# Replacements in an antibody Fv against a PqqD family protein

The target was a PqqD family protein from Rhodobacterales.

Target sequence: MKLSLHDIIEKREHQLEADIGPETLMMRVESGHYFSVEETGQAIWRSIEGSTSVSGIIDLLLAEYDVDRGICEVQTMSFLNDLLDHGLIIRVGTNETLSGSGE

Starting Fv, numbered sequentially along each chain: VH: QVQLVQSGAEVKKPGASVKLSCKASGFTGKKRIISWVRQAPGQGLEWMGEIEIEDGETNYAQKFQGRVTITADTSTSTAYMELSSLRSEDTAVYYCARIIQVPDFYSRGKFYGLFGSWGQGTLVTVSS VL: DIQMTQSPSSLSASVGDKVTITCHASQGISNALAWYQQKPGKAPKPLIYAASYLLSGVPSRFSGGGSGADYTLTISSLQPEDFATYYCQQNYDYPWTFGQGTKVEIK

The two are predicted to dock like this:
Amino acid sequence: MKLSLHDIIEKREHQLEADIGPETLMMRVESGHYFSVEETGQAIWRSIEGSTSVSGIIDLLLAEYDVDRGICEVQTMSFLNDLLDHGLIIRVGTNETLSGSGE
Amino acid sequence: QVQLVQSGAEVKKPGASVKLSCKASGFTGKKRIISWVRQAPGQGLEWMGEIEIEDGETNYAQKFQGRVTITADTSTSTAYMELSSLRSEDTAVYYCARIIQVPDFYSRGKFYGLFGSWGQGTLVTVSS
Amino acid sequence: DIQMTQSPSSLSASVGDKVTITCHASQGISNALAWYQQKPGKAPKPLIYAASYLLSGVPSRFSGGGSGADYTLTISSLQPEDFATYYCQQNYDYPWTFGQGTKVEIK
Repeated sequence: MKLSLHDIIEKREHQLEADIGPETLMMRVESGHYFSVEETGQAIWRSIEGSTSVSGIIDLLLAEYDVDRGICEVQTMSFLNDLLDHGLIIRVGTNETLSGSGE
Repeated sequence: QVQLVQSGAEVKKPGASVKLSCKASGFTGKKRIISWVRQAPGQGLEWMGEIEIEDGETNYAQKFQGRVTITADTSTSTAYMELSSLRSEDTAVYYCARIIQVPDFYSRGKFYGLFGSWGQGTLVTVSS
Repeated sequence: DIQMTQSPSSLSASVGDKVTITCHASQGISNALAWYQQKPGKAPKPLIYAASYLLSGVPSRFSGGGSGADYTLTISSLQPEDFATYYCQQNYDYPWTFGQGTKVEIK
């Protein structure tokens, strides 16, 4: 099930993480599946502290980088859904009054 | 929306220098990158270099290293490109362009540059 | 430097034709590829980023594909406003480099 801008996510427990050079490796203990990210992927991963809104991550990226909102949303959502599909994050709620909905 | 307005056309003699300006408005993020690309008459596009306006960090194509200097004035959101030791083959339209930082989270985990908004172009003619 | 080679250099086509332009990179570029449209006397305009994503406002008749070192731009049904020169550009590694262009002319 795909994430929406209104979803709240958390990192799933029982993961191994290691910094190797410029990259962060994240692995599900149970499956052995892993991701390798650097730069903006690391920034997103590190910004997930407890319960984190999807729109909040996007707002953080828009404040830091010069990118159009539509592009940022498409690419960020693709990444977060891939993390969700591999079990690295979970949906823990939905915020119907998400700050991004007011545009 | 980001808009880029460039300085007017220039006519120069061989050996001279030219300094072009590119005033940007409408940037939203902290990392604001302006690139310079030229196009000789009837030819393709050639990247020359770029600058991050906030910190002044530059990258130049090796072909232009030593002849091109790109600078910025953060207070006016203006980038400048100076090309020295001009020759007739430097006759071209010079564009500035906003680099949209497109996220790439899978293979490199970073934004990569897309030439989004372009200035109107500045014709520089080098003739004796 | 990553060299980008477009094919063909030019083509003639009629309104309604399907047009395909190819772009070959001298190495794999992991979909870090954009396509631009340029009309005479105007600056280039981005059409596609990350190999296959359309920019806002770009008609759906434009599509991008490919992977690795080989990419395509397809116009499914050519319209009068599509007669222009098209450039691919890699943004995988410095220096940023463009293909030599493909001029699409009316037949």

All structures and binding outcomes described here were computed, and none came from an assay.

## The CDR-H3 loop

For heavy-chain I100H, the model expected binding to fall. Heavy-chain Ile100 had rested against target Val67, and with histidine the complex could not be placed reliably. A polar ring was probably a poor partner for that small hydrophobic side chain, and the starting design remained the parent.

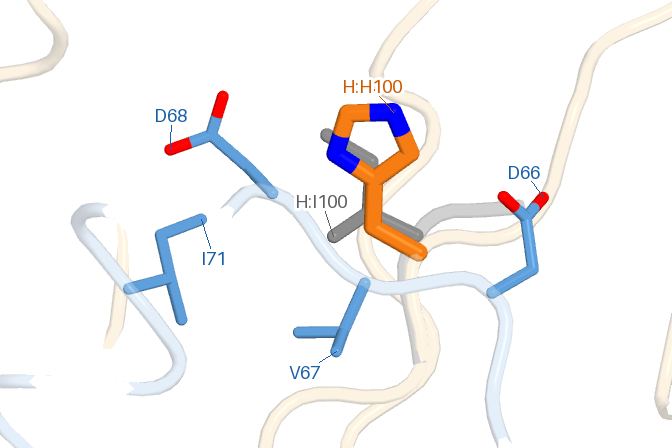
Heavy-chain I100H, with the old side chain gray, the new one orange, and target Asp66, Val67, Asp68 and Ile71 blue. Here and below, any dashes link polar atoms that lie close in one sampled model; the description keeps to bonds found in a majority of the models.

The model estimated that heavy-chain I99V left binding about the same. Either side chain only grazed target Asp66. Heavy-chain Gly109 and Phe111 lost their contacts with target Thr40 at no evident cost, and the parent was kept.

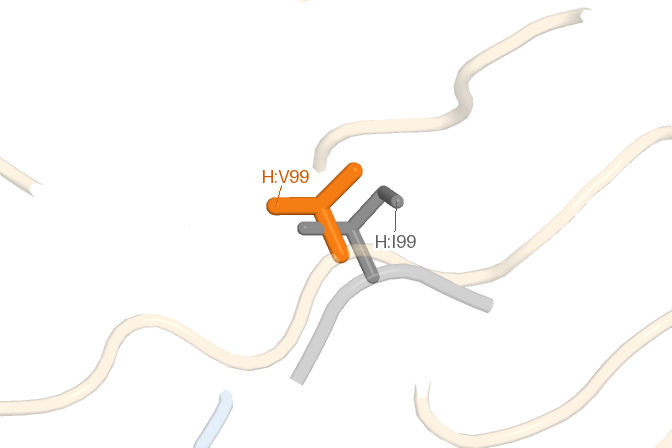
The site of heavy-chain I99V, with no target residue near enough to draw.

Introduced into this binder, heavy-chain K110R was predicted to be neutral. Lysine had lain against target Glu39, which arginine hardly reached, and heavy-chain Gly109 lost its hydrogen bonds to target Thr40. Keeping a positive charge near the glutamate may have been enough. The replacement was not adopted.

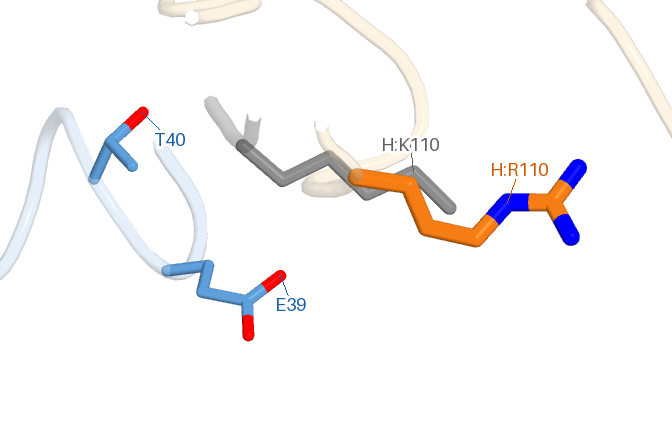
Heavy-chain K110R beside target Glu39 and Thr40.

## CDR-H1, CDR-H3 and CDR-L3

The heavy-chain K31R+S107G variant was predicted to bind far more strongly, and it became the parent. Heavy-chain Lys31 had made backbone hydrogen bonds with target Glu64 and Asp66 and leaned on Tyr65, whereas arginine formed a salt bridge with Glu64. Heavy-chain Ser107 had lacked a stable contact, and glycine only brushed target Glu38.

The surroundings shifted too: heavy-chain Phe105 reached target Leu61, while heavy-chain Gln101 lost a hydrogen bond to the backbone of target Asp66. The salt bridge or a more flexible CDR-H3 could have explained the gain, but neither replacement was tested alone.

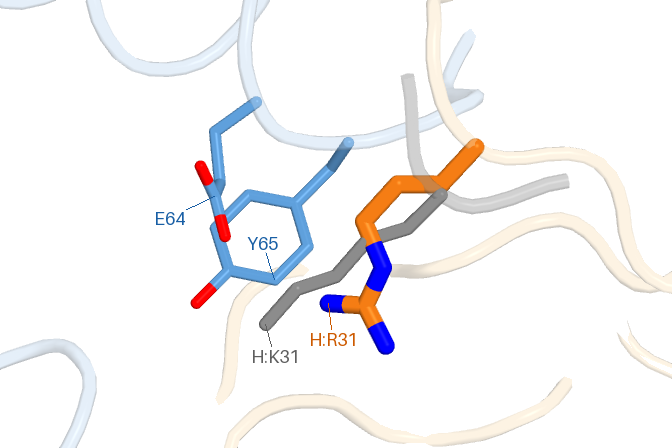
Heavy-chain K31R with target Glu64 and Tyr65.

When heavy-chain V102I was introduced, modelled binding tightened, and the replacement was carried forward. Both side chains sat against Ile71 and Gln75 on a target helix, so the extra carbon probably filled the same space better. Heavy-chain Gln101 also regained its hydrogen bond to the backbone of target Asp66.

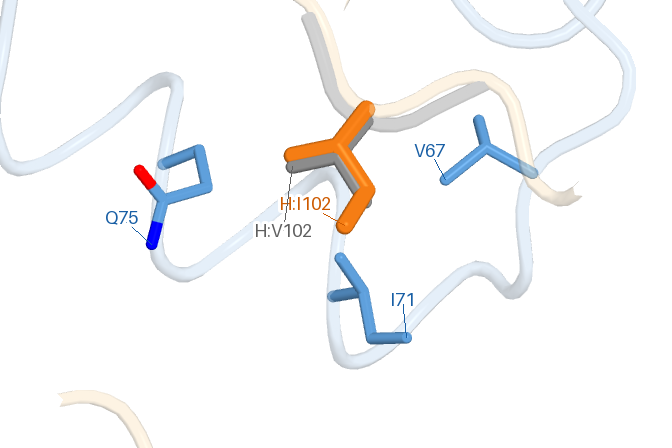
Heavy-chain V102I with target Val67, Ile71 and Gln75.

In the light-chain W96Y variant, predicted recognition of the target was about equal to the parent's. Neither aromatic residue made a lasting target contact from this CDR-L3 position, and tryptophan stayed.

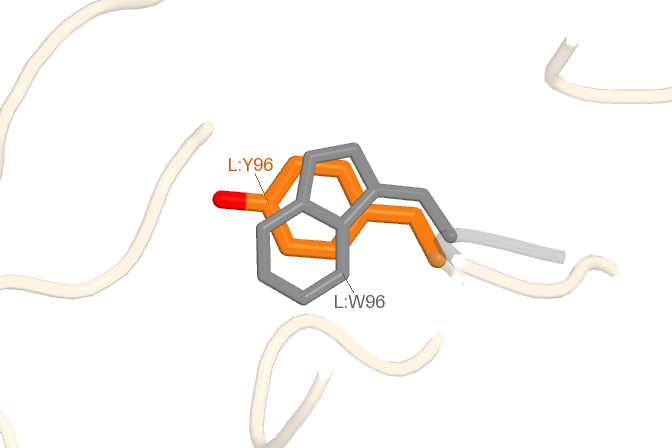
The site of light-chain W96Y, with no target residue in drawing range.

## Around the target's acidic loop

For heavy-chain R98S, the model expected binding to fall steeply. Heavy-chain Arg98, at the base of CDR-H3, had formed salt bridges with target Asp66 and Asp68. Serine offered neither the charge nor the reach, and the variant, which had no dependable binding geometry, was dropped.

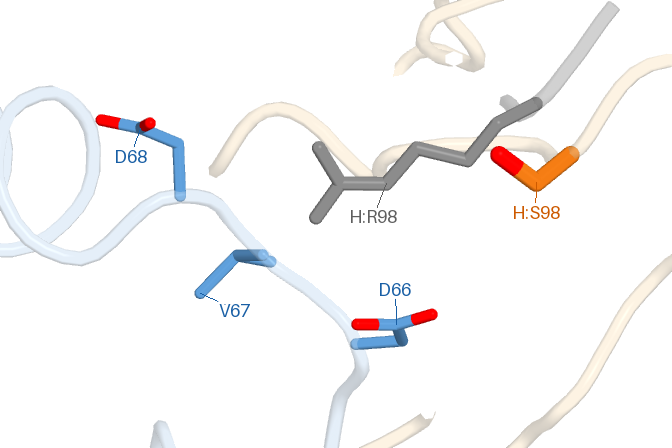
Heavy-chain R98S with target Asp66, Val67 and Asp68.

The model estimated that heavy-chain R98M greatly diminished binding, and the arrangement of the complex was again uncertain. Methionine kept much of arginine's length without its charge, suggesting that the aspartates needed a cationic hydrogen-bond donor. Arginine was retained.

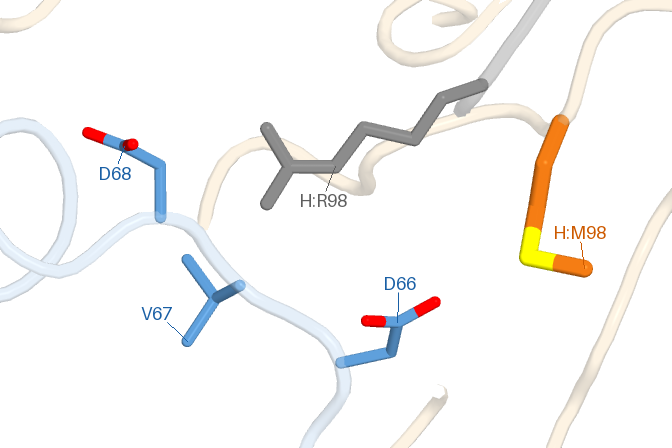
Heavy-chain R98M with target Asp66, Val67 and Asp68.

Introduced into CDR-H1, heavy-chain T28V was a large setback for predicted binding and was discarded. Threonine had skimmed target Asp66 and Val67, and valine skimmed only Asp66. So small a difference in contacts did not explain the loss, though the hydroxyl may have helped shape the binder's loop.

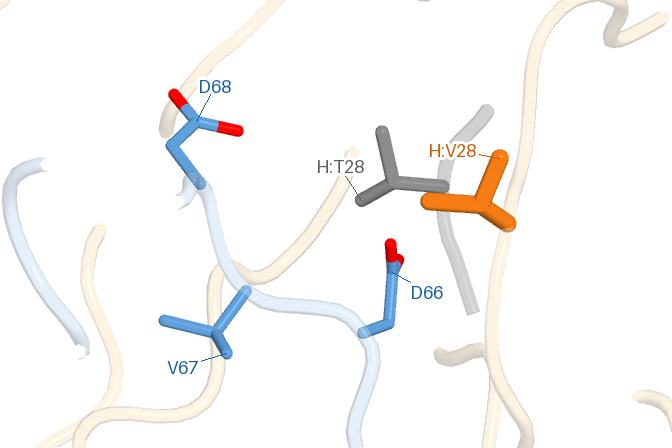
Heavy-chain T28V near target Asp66, Val67 and Asp68.

## The CDR-H3 tip and its surroundings

The heavy-chain D104L+F105M variant was predicted to bind far more weakly than the parent, which was kept. Heavy-chain Phe105 had nestled among the target helices, touching Thr40, Gly41, Ile44, Leu61, Gln75, Thr76 and Phe79. Methionine merely grazed Gln75, and heavy-chain position 104 stayed peripheral. Losing the ring from this largely hydrophobic pocket was the likely cause, although the replacements were not separated.

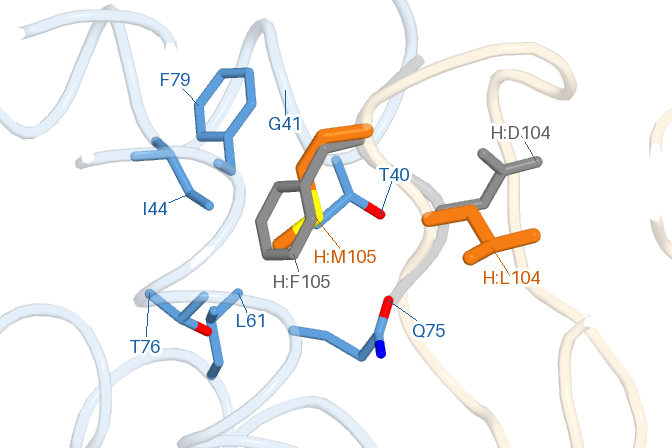
Heavy-chain D104L+F105M with target residues including Thr40, Ile44, Leu61, Gln75 and Phe79.

When heavy-chain K110H was introduced, modelled binding loosened, so lysine stayed. Histidine preserved the backbone hydrogen bond to target Thr40 and the packing against Tyr65, but lost Glu39. Since arginine had been tolerated earlier with little contact there, the mostly neutral histidine probably suffered from the missing charge.

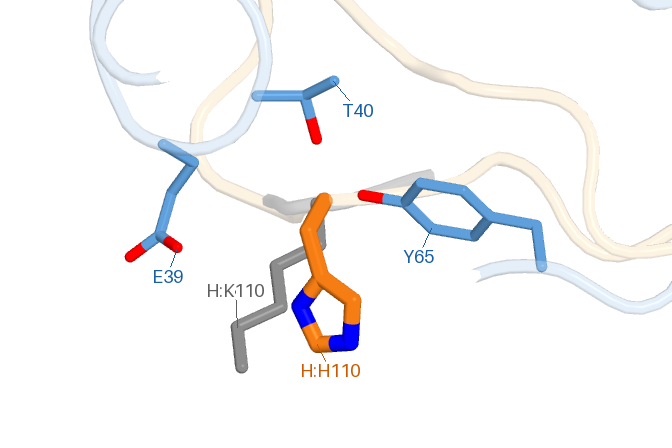
Heavy-chain K110H with target Glu39, Thr40 and Tyr65.

## CDR-H1 and the base of CDR-H3

In the heavy-chain R32N+R98H variant, predicted recognition was far poorer than in the parent, and the pair was dropped. Heavy-chain Arg32 had only brushed target Asp66, while heavy-chain Arg98 had paired with Asp66 and Asp68. No reliable complex emerged. This matched the other replacements at position 98, though a contribution from R32N could not be excluded.

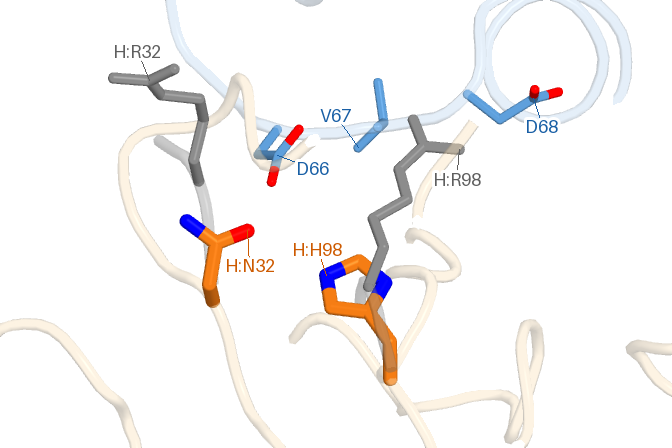
Heavy-chain R32N+R98H with target Asp66, Val67 and Asp68.

For heavy-chain G29V, the model expected a sharp fall in binding. Glycine had lain lightly against target Leu62, Tyr65 and Asp66. Valine pressed on Tyr65 and Asp66, but heavy-chain Phe105 lost target Leu61, and heavy-chain Lys110 lost target Thr40 and Tyr65. The added bulk apparently nudged CDR-H3 out of position, and glycine was kept.

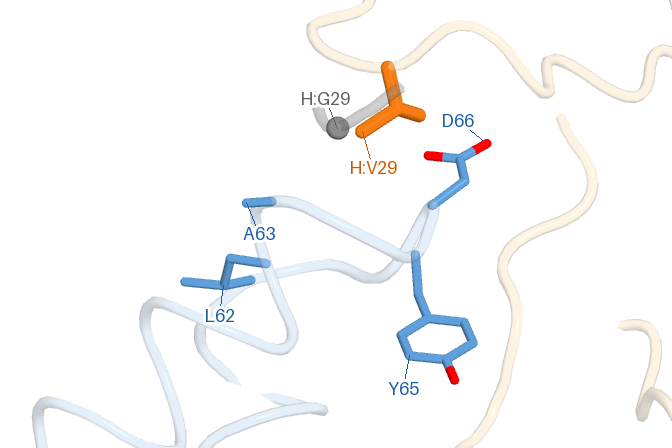
Heavy-chain G29V with target Leu62, Ala63, Tyr65 and Asp66.

## CDR-H3 along the target helices

The model estimated that heavy-chain P103L greatly diminished binding, so the parent stood. Proline had made only glancing contact with target Thr40, Tyr65 and Val67. Leucine packed against target Tyr65 and Cys72 and made a backbone hydrogen bond to Gln75, yet heavy-chain Phe105 lost target Leu61 and Thr76. Proline's rigidity had probably helped aim the phenylalanine into its pocket.

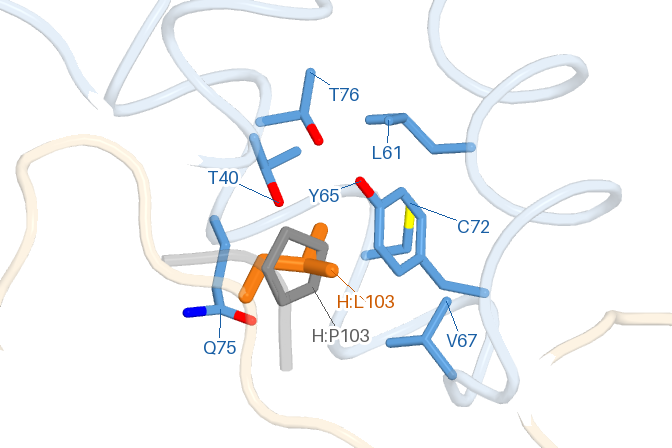
Heavy-chain P103L with target residues including Leu61, Tyr65, Cys72 and Gln75.

Introduced together, heavy-chain R108N+G109N were a major setback for computed binding and were not kept. Arginine had rested on target Glu38 and glycine had grazed Glu39, whereas neither asparagine held a contact. New backbone hydrogen bonds joined heavy-chain Asp104 and Phe105 to target Thr40 and Glu38, respectively, and the phenylalanine left target Leu61. The loop seemed to have slid, and either replacement could have been responsible.

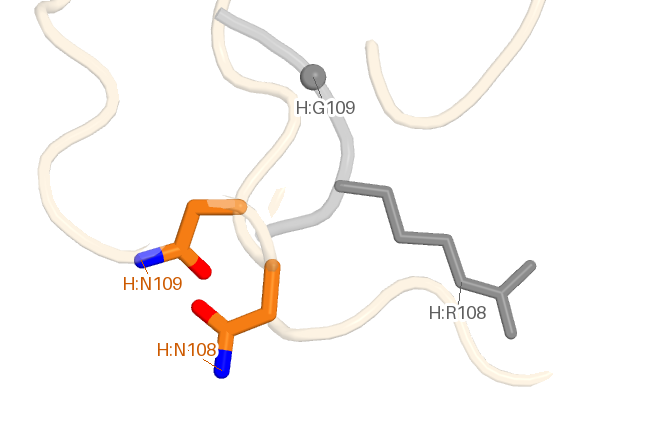
Heavy-chain R108N+G109N, with the old binder laid onto the new pose and no target residue near enough to draw.

The heavy-chain I102W variant was expected to bind much more weakly than the parent and was set aside. Tryptophan gave up target Ile71, kept Gln75 and spread over Thr40, Leu61, Tyr65, Val67 and Cys72. Meanwhile heavy-chain Phe105 lost target Leu61, and heavy-chain Gln101 lost target Tyr65 and a hydrogen bond to Asp66. The site apparently had room for isoleucine, while an indole displaced its neighbours.

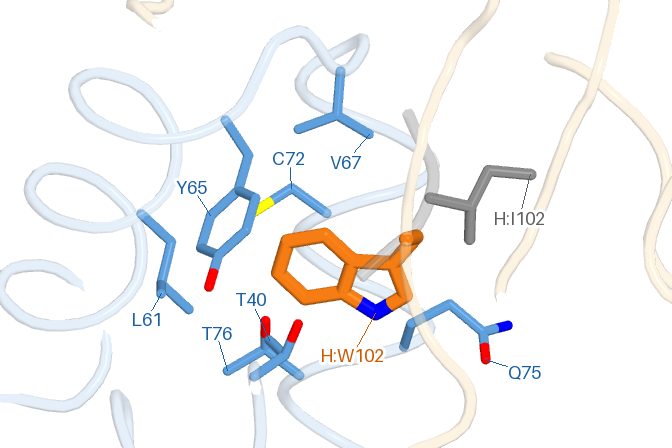
Heavy-chain I102W with target residues including Thr40, Leu61, Tyr65, Cys72 and Gln75.

When heavy-chain D104N was introduced, predicted binding tightened, and the variant became the parent. Both residues only skimmed target Thr40 and Gly41, and light-chain Tyr53 lost its contact with target Gln75, so the contacts did not explain the gain. Removing a negative charge with little change in shape may have eased repulsion from target Glu38 and Glu39.

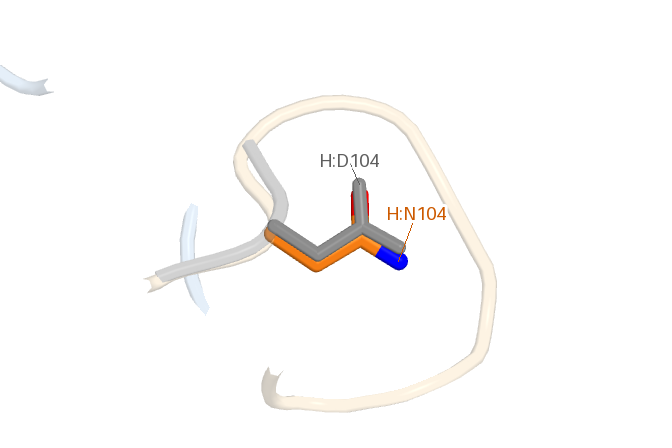
The site of heavy-chain D104N, with no target residue close enough to show.

In the heavy-chain Q101Y+N104K variant, modelled recognition was far poorer, and the parent was retained. Tyrosine kept the backbone pairing with target Asp66 and the contact with Tyr65, but lost glutamine's packing on Asp66 and its side-chain hydrogen bond there. Lysine stayed peripheral, and heavy-chain Pro103 and Phe105 both came away from target Leu61. Like leucine earlier, lysine at position 104 was never tested alone, so its share of the loss was unknown.

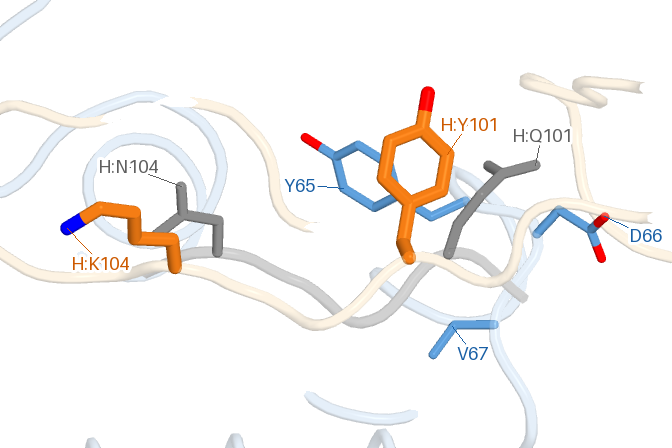
Heavy-chain Q101Y+N104K with target Tyr65, Asp66 and Val67.

## The whole interface

The best design carried heavy-chain K31R+V102I+D104N+S107G and was predicted to bind far better than the starting Fv.

Final sequence: VH: QVQLVQSGAEVKKPGASVKLSCKASGFTGKRRIISWVRQAPGQGLEWMGEIEIEDGETNYAQKFQGRVTITADTSTSTAYMELSSLRSEDTAVYYCARIIQIPNFYGRGKFYGLFGSWGQGTLVTVSS VL: DIQMTQSPSSLSASVGDKVTITCHASQGISNALAWYQQKPGKAPKPLIYAASYLLSGVPSRFSGGGSGADYTLTISSLQPEDFATYYCQQNYDYPWTFGQGTKVEIK

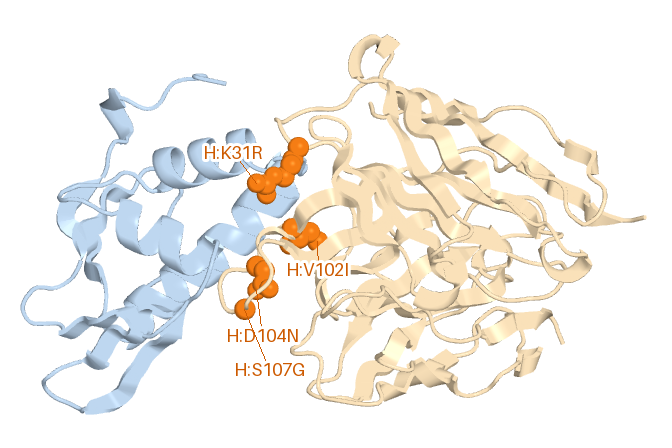
The final complex, with the target pale blue, the binder pale orange and the side chains that differ from the start as orange spheres.

The predictions favored positive charge facing the target's acidic residues: heavy-chain Arg98 against Asp66 and Asp68, and lysine or arginine at heavy-chain position 110 near Glu39. Heavy-chain Arg31, opposite target Glu64, was favored in combination with heavy-chain Gly107. Along the helices, they favored an aromatic ring at heavy-chain position 105 and medium-sized aliphatic side chains at 100 and 102, against target Val67 and Ile71. Heavy-chain Gln101 supplied hydrogen bonds to the target backbone, and a neutral amide was preferred to aspartate at position 104. Light-chain Tyr49 and Tyr53 lay on the helix bearing target Ile71 and Val74, but were never varied.

The predictions argued against removing the charge of heavy-chain Arg98, enlarging heavy-chain Gly29, or placing valine at 28, tryptophan at 102 or leucine at 103 on that chain. Bulkier residues that gained contacts of their own repeatedly fared worse when heavy-chain Phe105 lost its hold on target Leu61.